Mutating a nanobody against a PqqD family protein

The starting design was a nanobody modelled against a PqqD family protein from Thomasclavelia. Its third binding loop, CDR3, ran along a target strand and reached into the neighbouring helices, while CDR1, CDR2 and part of the framework lay against nearby strands and loops. Every structure and every effect on binding described here was computed by a predictive model, and none was measured.

Target sequence: MKIKPGFIIRKLADNYVVVPVNNQNEFQGMIQLNQTGAFIWQQLEAGKNEDEILSLMLEKYEISLEKAKEDITLFIEKLRKDNLIDE

Starting nanobody: QVQLQESGGGLVQAGGSLRLSCAASGRTFSISVMGWFRQAPGTEREFVAAISWSGGSAYYADSVKGRFTISIDKAKNTVYLQMNSLKPEDTAVYYCAAHERSGSLYITHYWGQGTQVTVSS

Predicted complex (target, then binder):
């Protein structure tokens, strides 16, 4: 699975913002992500699967397995709802 | 709920300047990021600029870099877009957008009503 092309992610102070560029997709808005959400977004952009992302989160953060799985699942579900992901 | 009202649009000659304002009302204590989009007839809404509510960080679309400046006045709950060196291609309805601060991984935004900018040659 992979995020559709045509987005830029940027850090704005304590938040990350994702905006569409170059009319490569139909999403007409911007997305605010926290630091964990930005990490997951960037791994999906790199083409990582859920298991790879889970392993990286557990290595990078002091987070439980259960919380990391929940965060990844909720994040991907929101991407599907907004039609931002190619499976 | 946050309500957004844009103002400051109008007709201006190419090379001229305009300053757009977007006043936020309602539950404004929670705003985290504000931004501007624009839509010309027959096109999709296009990102223009965004700024953190702290005022320390801004990001611009390539088409407006160096010409447009986004800023905020937290005391007035207002975001501004200073538009200089305007071109006919900048003609559009300009929409204000805002996000509320949240612990959530992923948030979408509120829209304003829009203000028309027309740049004549």
């Amino acid at each position: 699975m992979k995020i559709k092309p045509g987005f830029i992610i940027r850090k704005l102070a304590d938040n990350y913002v994702v905006v569409p560029v170059n009319n490569q997709n139909e999403f007409q808005g911007m997305i605010q992500l926290n630091q964990t959400g930005a990490f997951i977004w960037q791994q999906l952009e790199a083409g990582k699967n859920e298991d790879e992302i889970l392993s990286l989160m557990l290595e990078k953060y002091e987070i439980s397995l259960e919380k990391a799985k929940e965060d990844i699942t909720l994040f991907i579900e929101k991407l599907r709802k907004d039609n931002l992901i190619d499976e | 709920q946050v309500q957004l009202q844009e103002s400051g649009g109008g007709l201006v000659q190419a090379g001229g300047s305009l300053r757009l304002s977007c006043a936020a009302s309602g539950r404004t204590f929670s705003i985290s990021v504000m931004g501007w989009f624009r839509q010309a007839p027959g096109t999709e809404r296009e990102f223009v600029a965004a700024i953190s509510w702290s005022g320390g960080s801004a990001y611009y679309a390539d088409s407006v870099k160096g010409r447009f400046t986004i800023s905020i006045d937290k005391a007035k709950n207002t975001v501004y877009l200073q538009m200089n060196s305007l071109k006919p291609e900048d003609t559009a309805v300009y929409y204000c957008a805002a996000h509320e601060r949240s612990g959530s991984l992923y948030i979408t935004h509120y829209w304003g009503q829009g203000t028309q900018v027309t740049v004549s040659s």

Residues are numbered sequentially along each chain, without an antibody numbering scheme. In CDR3, the binder's I107 paired its backbone with target Q32, and its H99 rested against target M30, I31 and Q32. Binder Y106 sat in a largely hydrophobic pocket that included target I31, L33, F75 and L79, with binder L105 nearby against target T36, G37 and D71. CDR2 covered target L12, and the framework's F37 and F47 met target M30 and V19, respectively. Each variant was made from the best design so far, called the template, and compared with it.

The binder was first altered by S32E+V33I+M34L, all in CDR1, and its predicted grip on the target tightened. S32 had hydrogen-bonded to target Q32, whereas the longer glutamate bonded to target N15 and still leaned on Q32. V33 had touched target V17, and the larger isoleucine lay against target L12, M30 and Q32, a mostly greasy patch that suits a hydrocarbon side chain. Position 34 only grazed target M30 before and after. CDR3 also settled differently, with L105 leaving target T36 and D71 for L33, F75 and K78, where the binder's Y106 had been. No single mutation could be credited, and all three went into the new template.

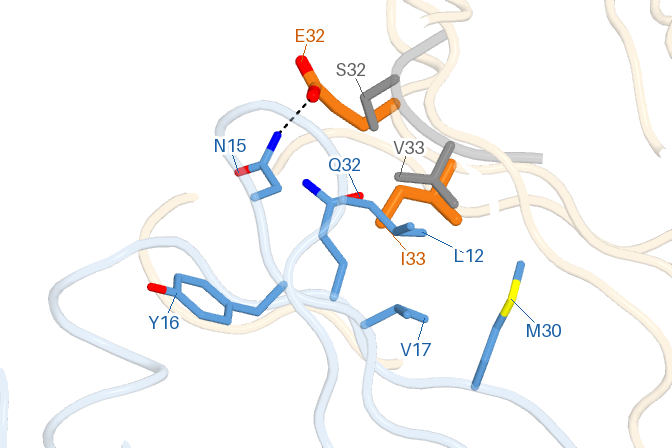
V33I and S32E, with old side chains in gray, new ones in orange, and target residues including L12, N15, M30 and Q32 in blue. Throughout, dashed lines are the polar contacts of just the one model drawn; only those that persist from model to model count as bonds in the text.

Predicted binding under I51L+Y106V was roughly preserved. Position 51 in CDR2 hardly reached target L12 with either side chain. In this template, Y106 held target Q32 through a backbone-to-backbone hydrogen bond, which valine made as well, so the aromatic ring appeared dispensable. Binder S57 lost its hydrogen bond to the backbone of target A13 at no evident net cost. The template stayed as it was.

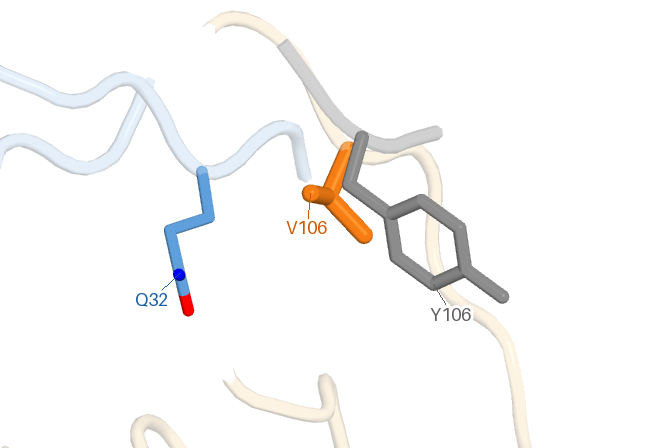
Y106V beside target Q32.

The sequence containing S52W+A58N was predicted to bind far more loosely. In the template, the small S52 sat against target L12, and A58 barely reached that residue. The variant could not be placed reliably on the target, so its contacts were unknown. Tryptophan may have been too bulky for the space beside L12, though the asparagine could also have contributed. Neither mutation was kept.

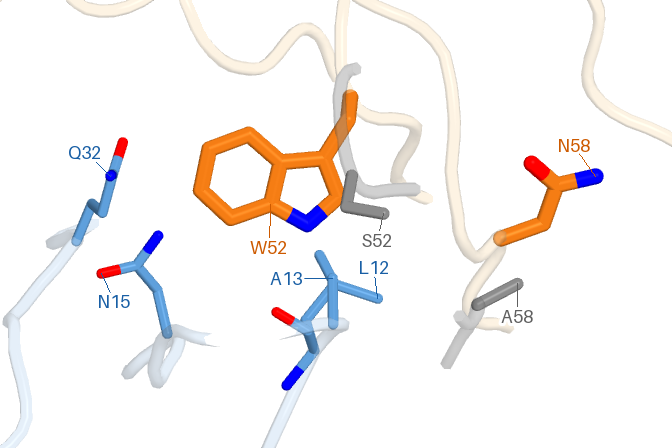
S52W and A58N with target L12, A13, N15 and Q32.

With G35R+S104T, the binder's modelled grip loosened greatly, and the pair was discarded. G35 had been only just in reach of target M30, and S104 had paired its backbone with target N34. Again no trustworthy complex emerged. Putting a long, charged arginine where there had been no side chain seemed the likelier disruption, but the threonine was never tested alone.

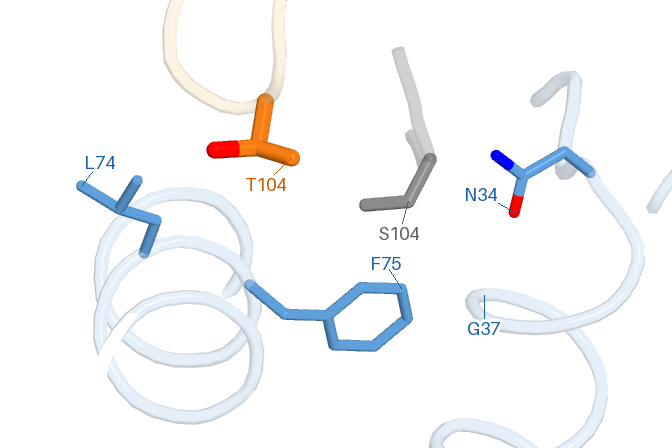
S104T, with the variant laid onto the earlier design's pose, near target N34, G37, L74 and F75.

Computed binding under S104Q+H109K improved. Glutamine kept the serine's backbone pairing with target N34, and also lay against target D71 and F75 and hydrogen-bonded to the backbone of D71. Its length and polar tip plausibly let it bridge to that helix. Position 109 had no lasting target contact as either histidine or lysine. Elsewhere, binder E46 came to rest on target N22, and binder E32 stopped leaning on target Q32. The contacts pointed to Q104, although its effect was not isolated, and both mutations joined the template.

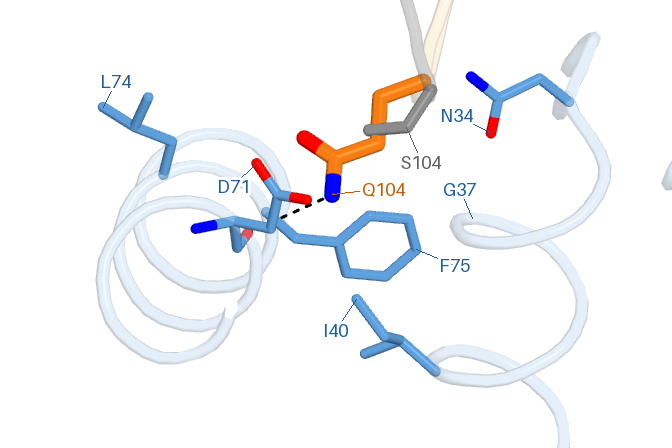
S104Q among target residues including N34, D71 and F75.

The variant carrying I33L+G103S+Q104F bound much more loosely in the prediction. Leucine at 33 kept the contacts with target V17, M30 and Q32 but lost L12. Serine at 103 retained the glycine's backbone hydrogen bond to target N34. Phenylalanine at 104 lay against target N34, D71 and F75, but the hydrogen bond to D71 was gone, as expected for a side chain with no polar tip. Binder H99 also lost a hydrogen bond to target Q32, while binder E32 regained its packing there. Any of the losses might have mattered, and the template was unchanged.

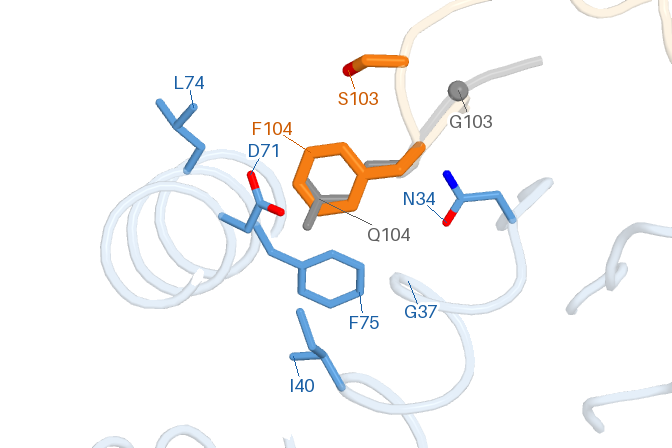
Q104F and G103S with target residues including N34, D71 and F75.

The binder was next altered by E32D alone, which loosened its predicted grip. In this template the glutamate hydrogen-bonded to target N15 and Q32. Aspartate, with the same charge but one carbon fewer, bonded to and rested on Q32 without reaching N15, and the bond from binder H99 to target Q32 disappeared. Charge alone was apparently not enough here, and the glutamate stayed.

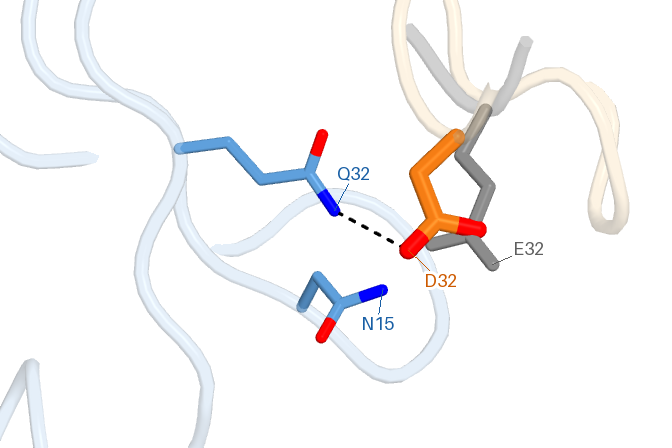
E32D with target N15 and Q32.

Modelled binding under S57R was severely impaired. The serine in CDR2 had been tucked against target L12, while arginine touched target A13 instead. Binder H99 again lost its hydrogen bond to target Q32. A long, charged side chain was probably a poor match for this close, nonpolar surface, and S57 was retained.

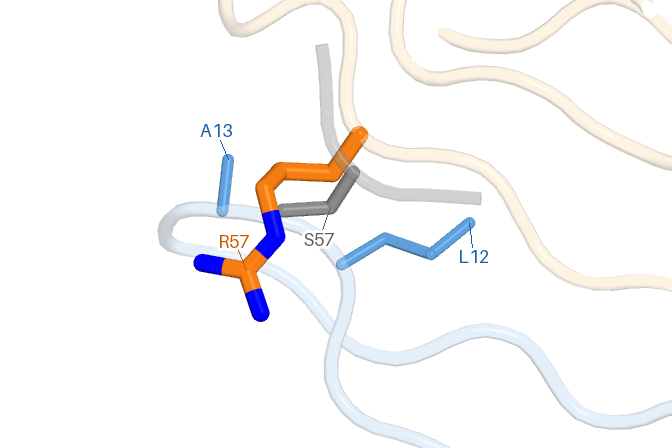
S57R next to target L12 and A13.

The sequence containing S52L was expected to bind far more loosely and was set aside. Serine had touched target L12, and leucine touched both L12 and A13, which might look like a good hydrophobic match. However, binder I33 lost its own contact with L12. Together with the earlier tryptophan variant, this suggested that bulk at 52 disturbs the way CDR1 and CDR2 fit around that target leucine.

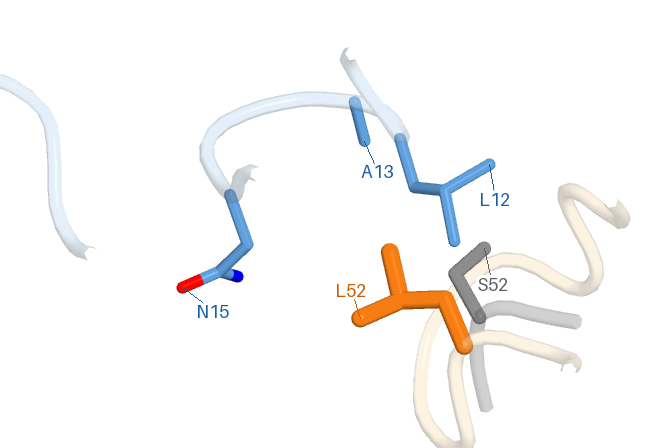
S52L with target L12, A13 and N15.

L34M restored the starting residue at that position, and the computed grip tightened. Both leucine and methionine only brushed target M30, so the contacts did not explain the gain. This position usually points into a nanobody's core, where methionine may support CDR1 better. The reversion became the template, a reminder that a successful group of mutations can carry an unhelpful member.

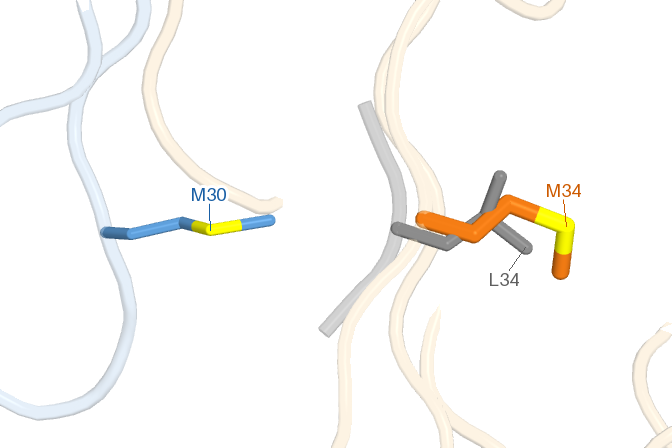
L34M near target M30.

Predicted binding under E32D+H99G was impaired. This time aspartate hydrogen-bonded to target N15, as the glutamate had, and to target Q32 too, so failure to reach N15 could not be a general explanation for its poor showing. Glycine at 99 gave up the histidine's packing against target M30, I31 and Q32 and its hydrogen bond to Q32, while binder W111 gained a contact with target Q28. Because E32D had already been unfavorable alone, the cost of removing the histidine remained unclear. Neither mutation was carried forward.

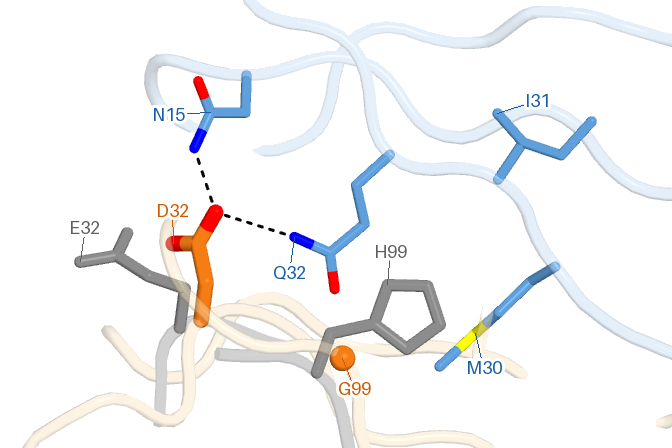
H99G and E32D with target N15, M30, I31 and Q32.

The variant with I33K+E100S bound far more weakly in the model and was dropped. I33 had nestled against target L12, M30 and Q32, whereas E100 had scarcely met target Q32. The prediction offered no dependable arrangement for the mutated binder. Burying a charged lysine against leucine and methionine was a plausible cause, though losing the glutamate might also have unsettled CDR3.

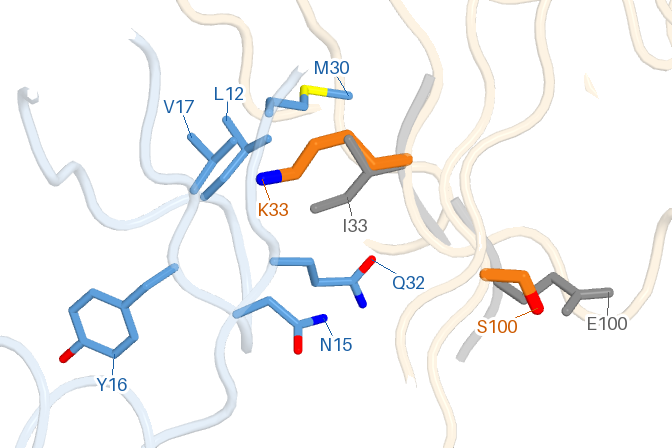
I33K and E100S, with the variant laid onto the earlier design's pose, near target residues including L12, V17, M30 and Q32.

Changing the binder by G103N+I107F loosened its predicted grip sharply. Asparagine kept the backbone hydrogen bond from 103 to target N34. I107 had rested on target F27 and D82, and phenylalanine added target I31, K78 and L84. In CDR2, S52 gained contact with target L12 while S57 lost its packing on target A13. The wider contact at 107 did not account for the result. The ring may have crowded the pocket, or the loop may have needed glycine's flexibility at 103. The template was left alone.

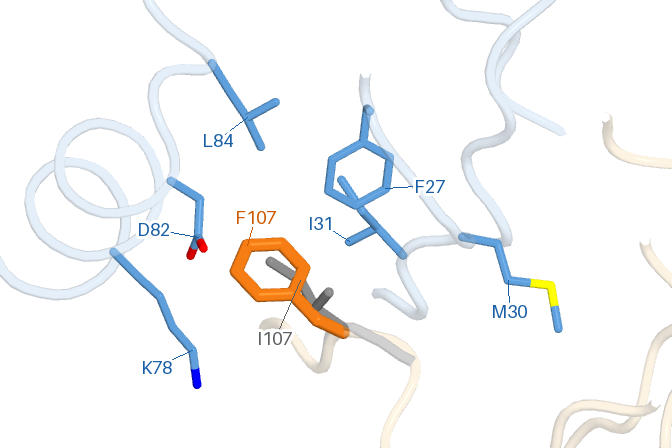
I107F among target residues including F27, I31, K78, D82 and L84.

Computed binding under Y106L was weakened, so the tyrosine stayed. Leucine preserved the backbone pairing with target Q32 and added packing against it, but binder Q104 lost its contact with target D71. Since valine had been tolerated here alongside I51L, the missing ring was an unlikely explanation. Tyrosine and valine both favor an extended backbone more than leucine does, which may have mattered in this strand-like stretch.

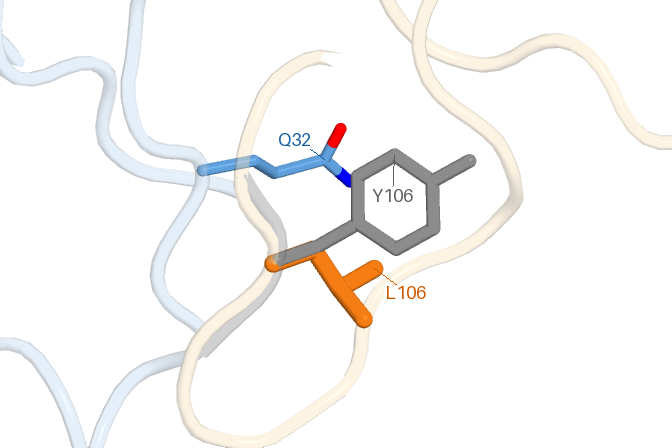
Y106L beside target Q32.

The sequence containing Q104P was predicted to bind much more loosely. The backbone pairing with target N34 survived, but proline lost the glutamine's packing against target N34, D71 and F75, and binder G103 lost its hydrogen bond to N34. The short, rigid ring probably both fell short of the helix and constrained the neighbouring backbone. Q104 remained in the template.

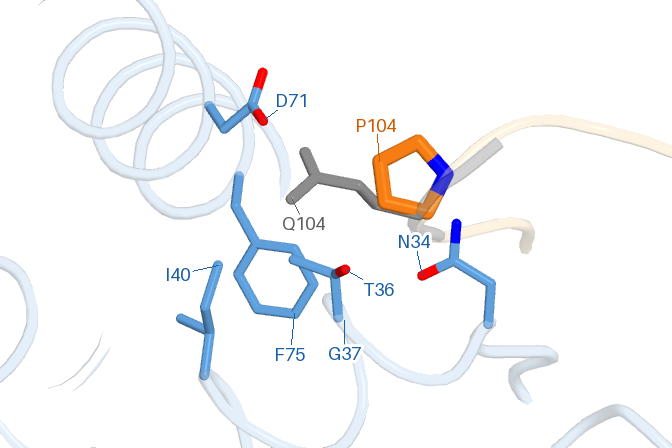
Q104P with target residues including N34, D71 and F75.

With S52G+H99N, the modelled grip stayed about as it was. Glycine at 52, like serine in this template, only skimmed target L12 and A13. Asparagine at 99 still lay against target M30 and Q32, lost I31, and exchanged the histidine's hydrogen bond to Q32 for one to the backbone of M30. Binder E100 gained a backbone hydrogen bond to target Q32, and binder W111 met target Q28. Meanwhile, binder I33 let go of target L12, and binder S57 of target A13. The gains and losses may have cancelled out, and the template was not replaced.

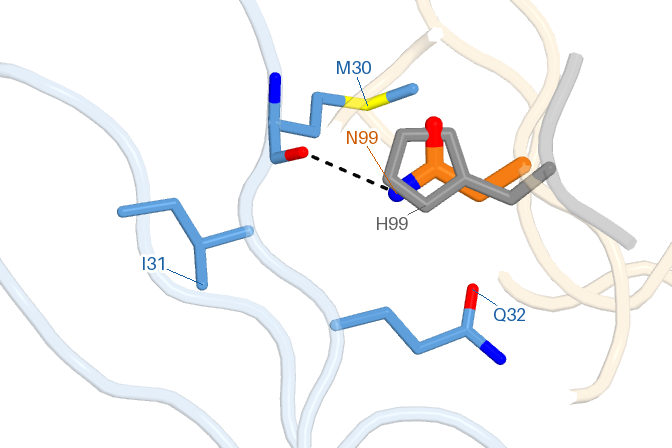
H99N with target M30, I31 and Q32.

The best design overall was the template produced by L34M, which differed from the start by S32E+V33I+S104Q+H109K. It was predicted to bind far better than the starting nanobody, although confidence in its modelled interface was only moderate.

Final nanobody: QVQLQESGGGLVQAGGSLRLSCAASGRTFSIEIMGWFRQAPGTEREFVAAISWSGGSAYYADSVKGRFTISIDKAKNTVYLQMNSLKPEDTAVYYCAAHERSGQLYITKYWGQGTQVTVSS

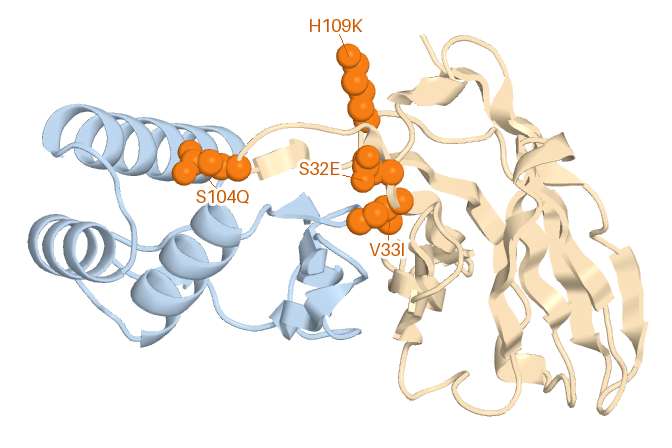
The whole final complex, with the target in pale blue, the binder in pale orange, and side chains that differ from the start as orange spheres.

Against this target, the predictions favor a CDR3 that pairs with the target's backbone, with binder positions 104, 106 and 108 meeting target N34, Q32 and M30. In the best design, L105 filled the hydrophobic pocket around target I31, L33, F75 and L79, and the framework's F37 and F47 covered target M30 and V19, though none of those binder residues was varied. Glutamine was the preferred residue at 104, long and polar enough to engage the helix at target D71 and F75. In CDR1, the favored set was glutamate at 32 facing target N15, hydrophobic isoleucine at 33 against target L12 and M30, and methionine at 34. CDR2 did best with small residues at 52 and 57, and position 99 appeared to accept polar histidine or asparagine.

The predictions argue most directly against bulk at binder positions 52 and 57, aspartate at 32, leucine at 34 or 106, and proline at 104. Positive charge at 33 or 35, replacement of G103, and phenylalanine at 104 or 107 also look best avoided, although each was seen only alongside other mutations.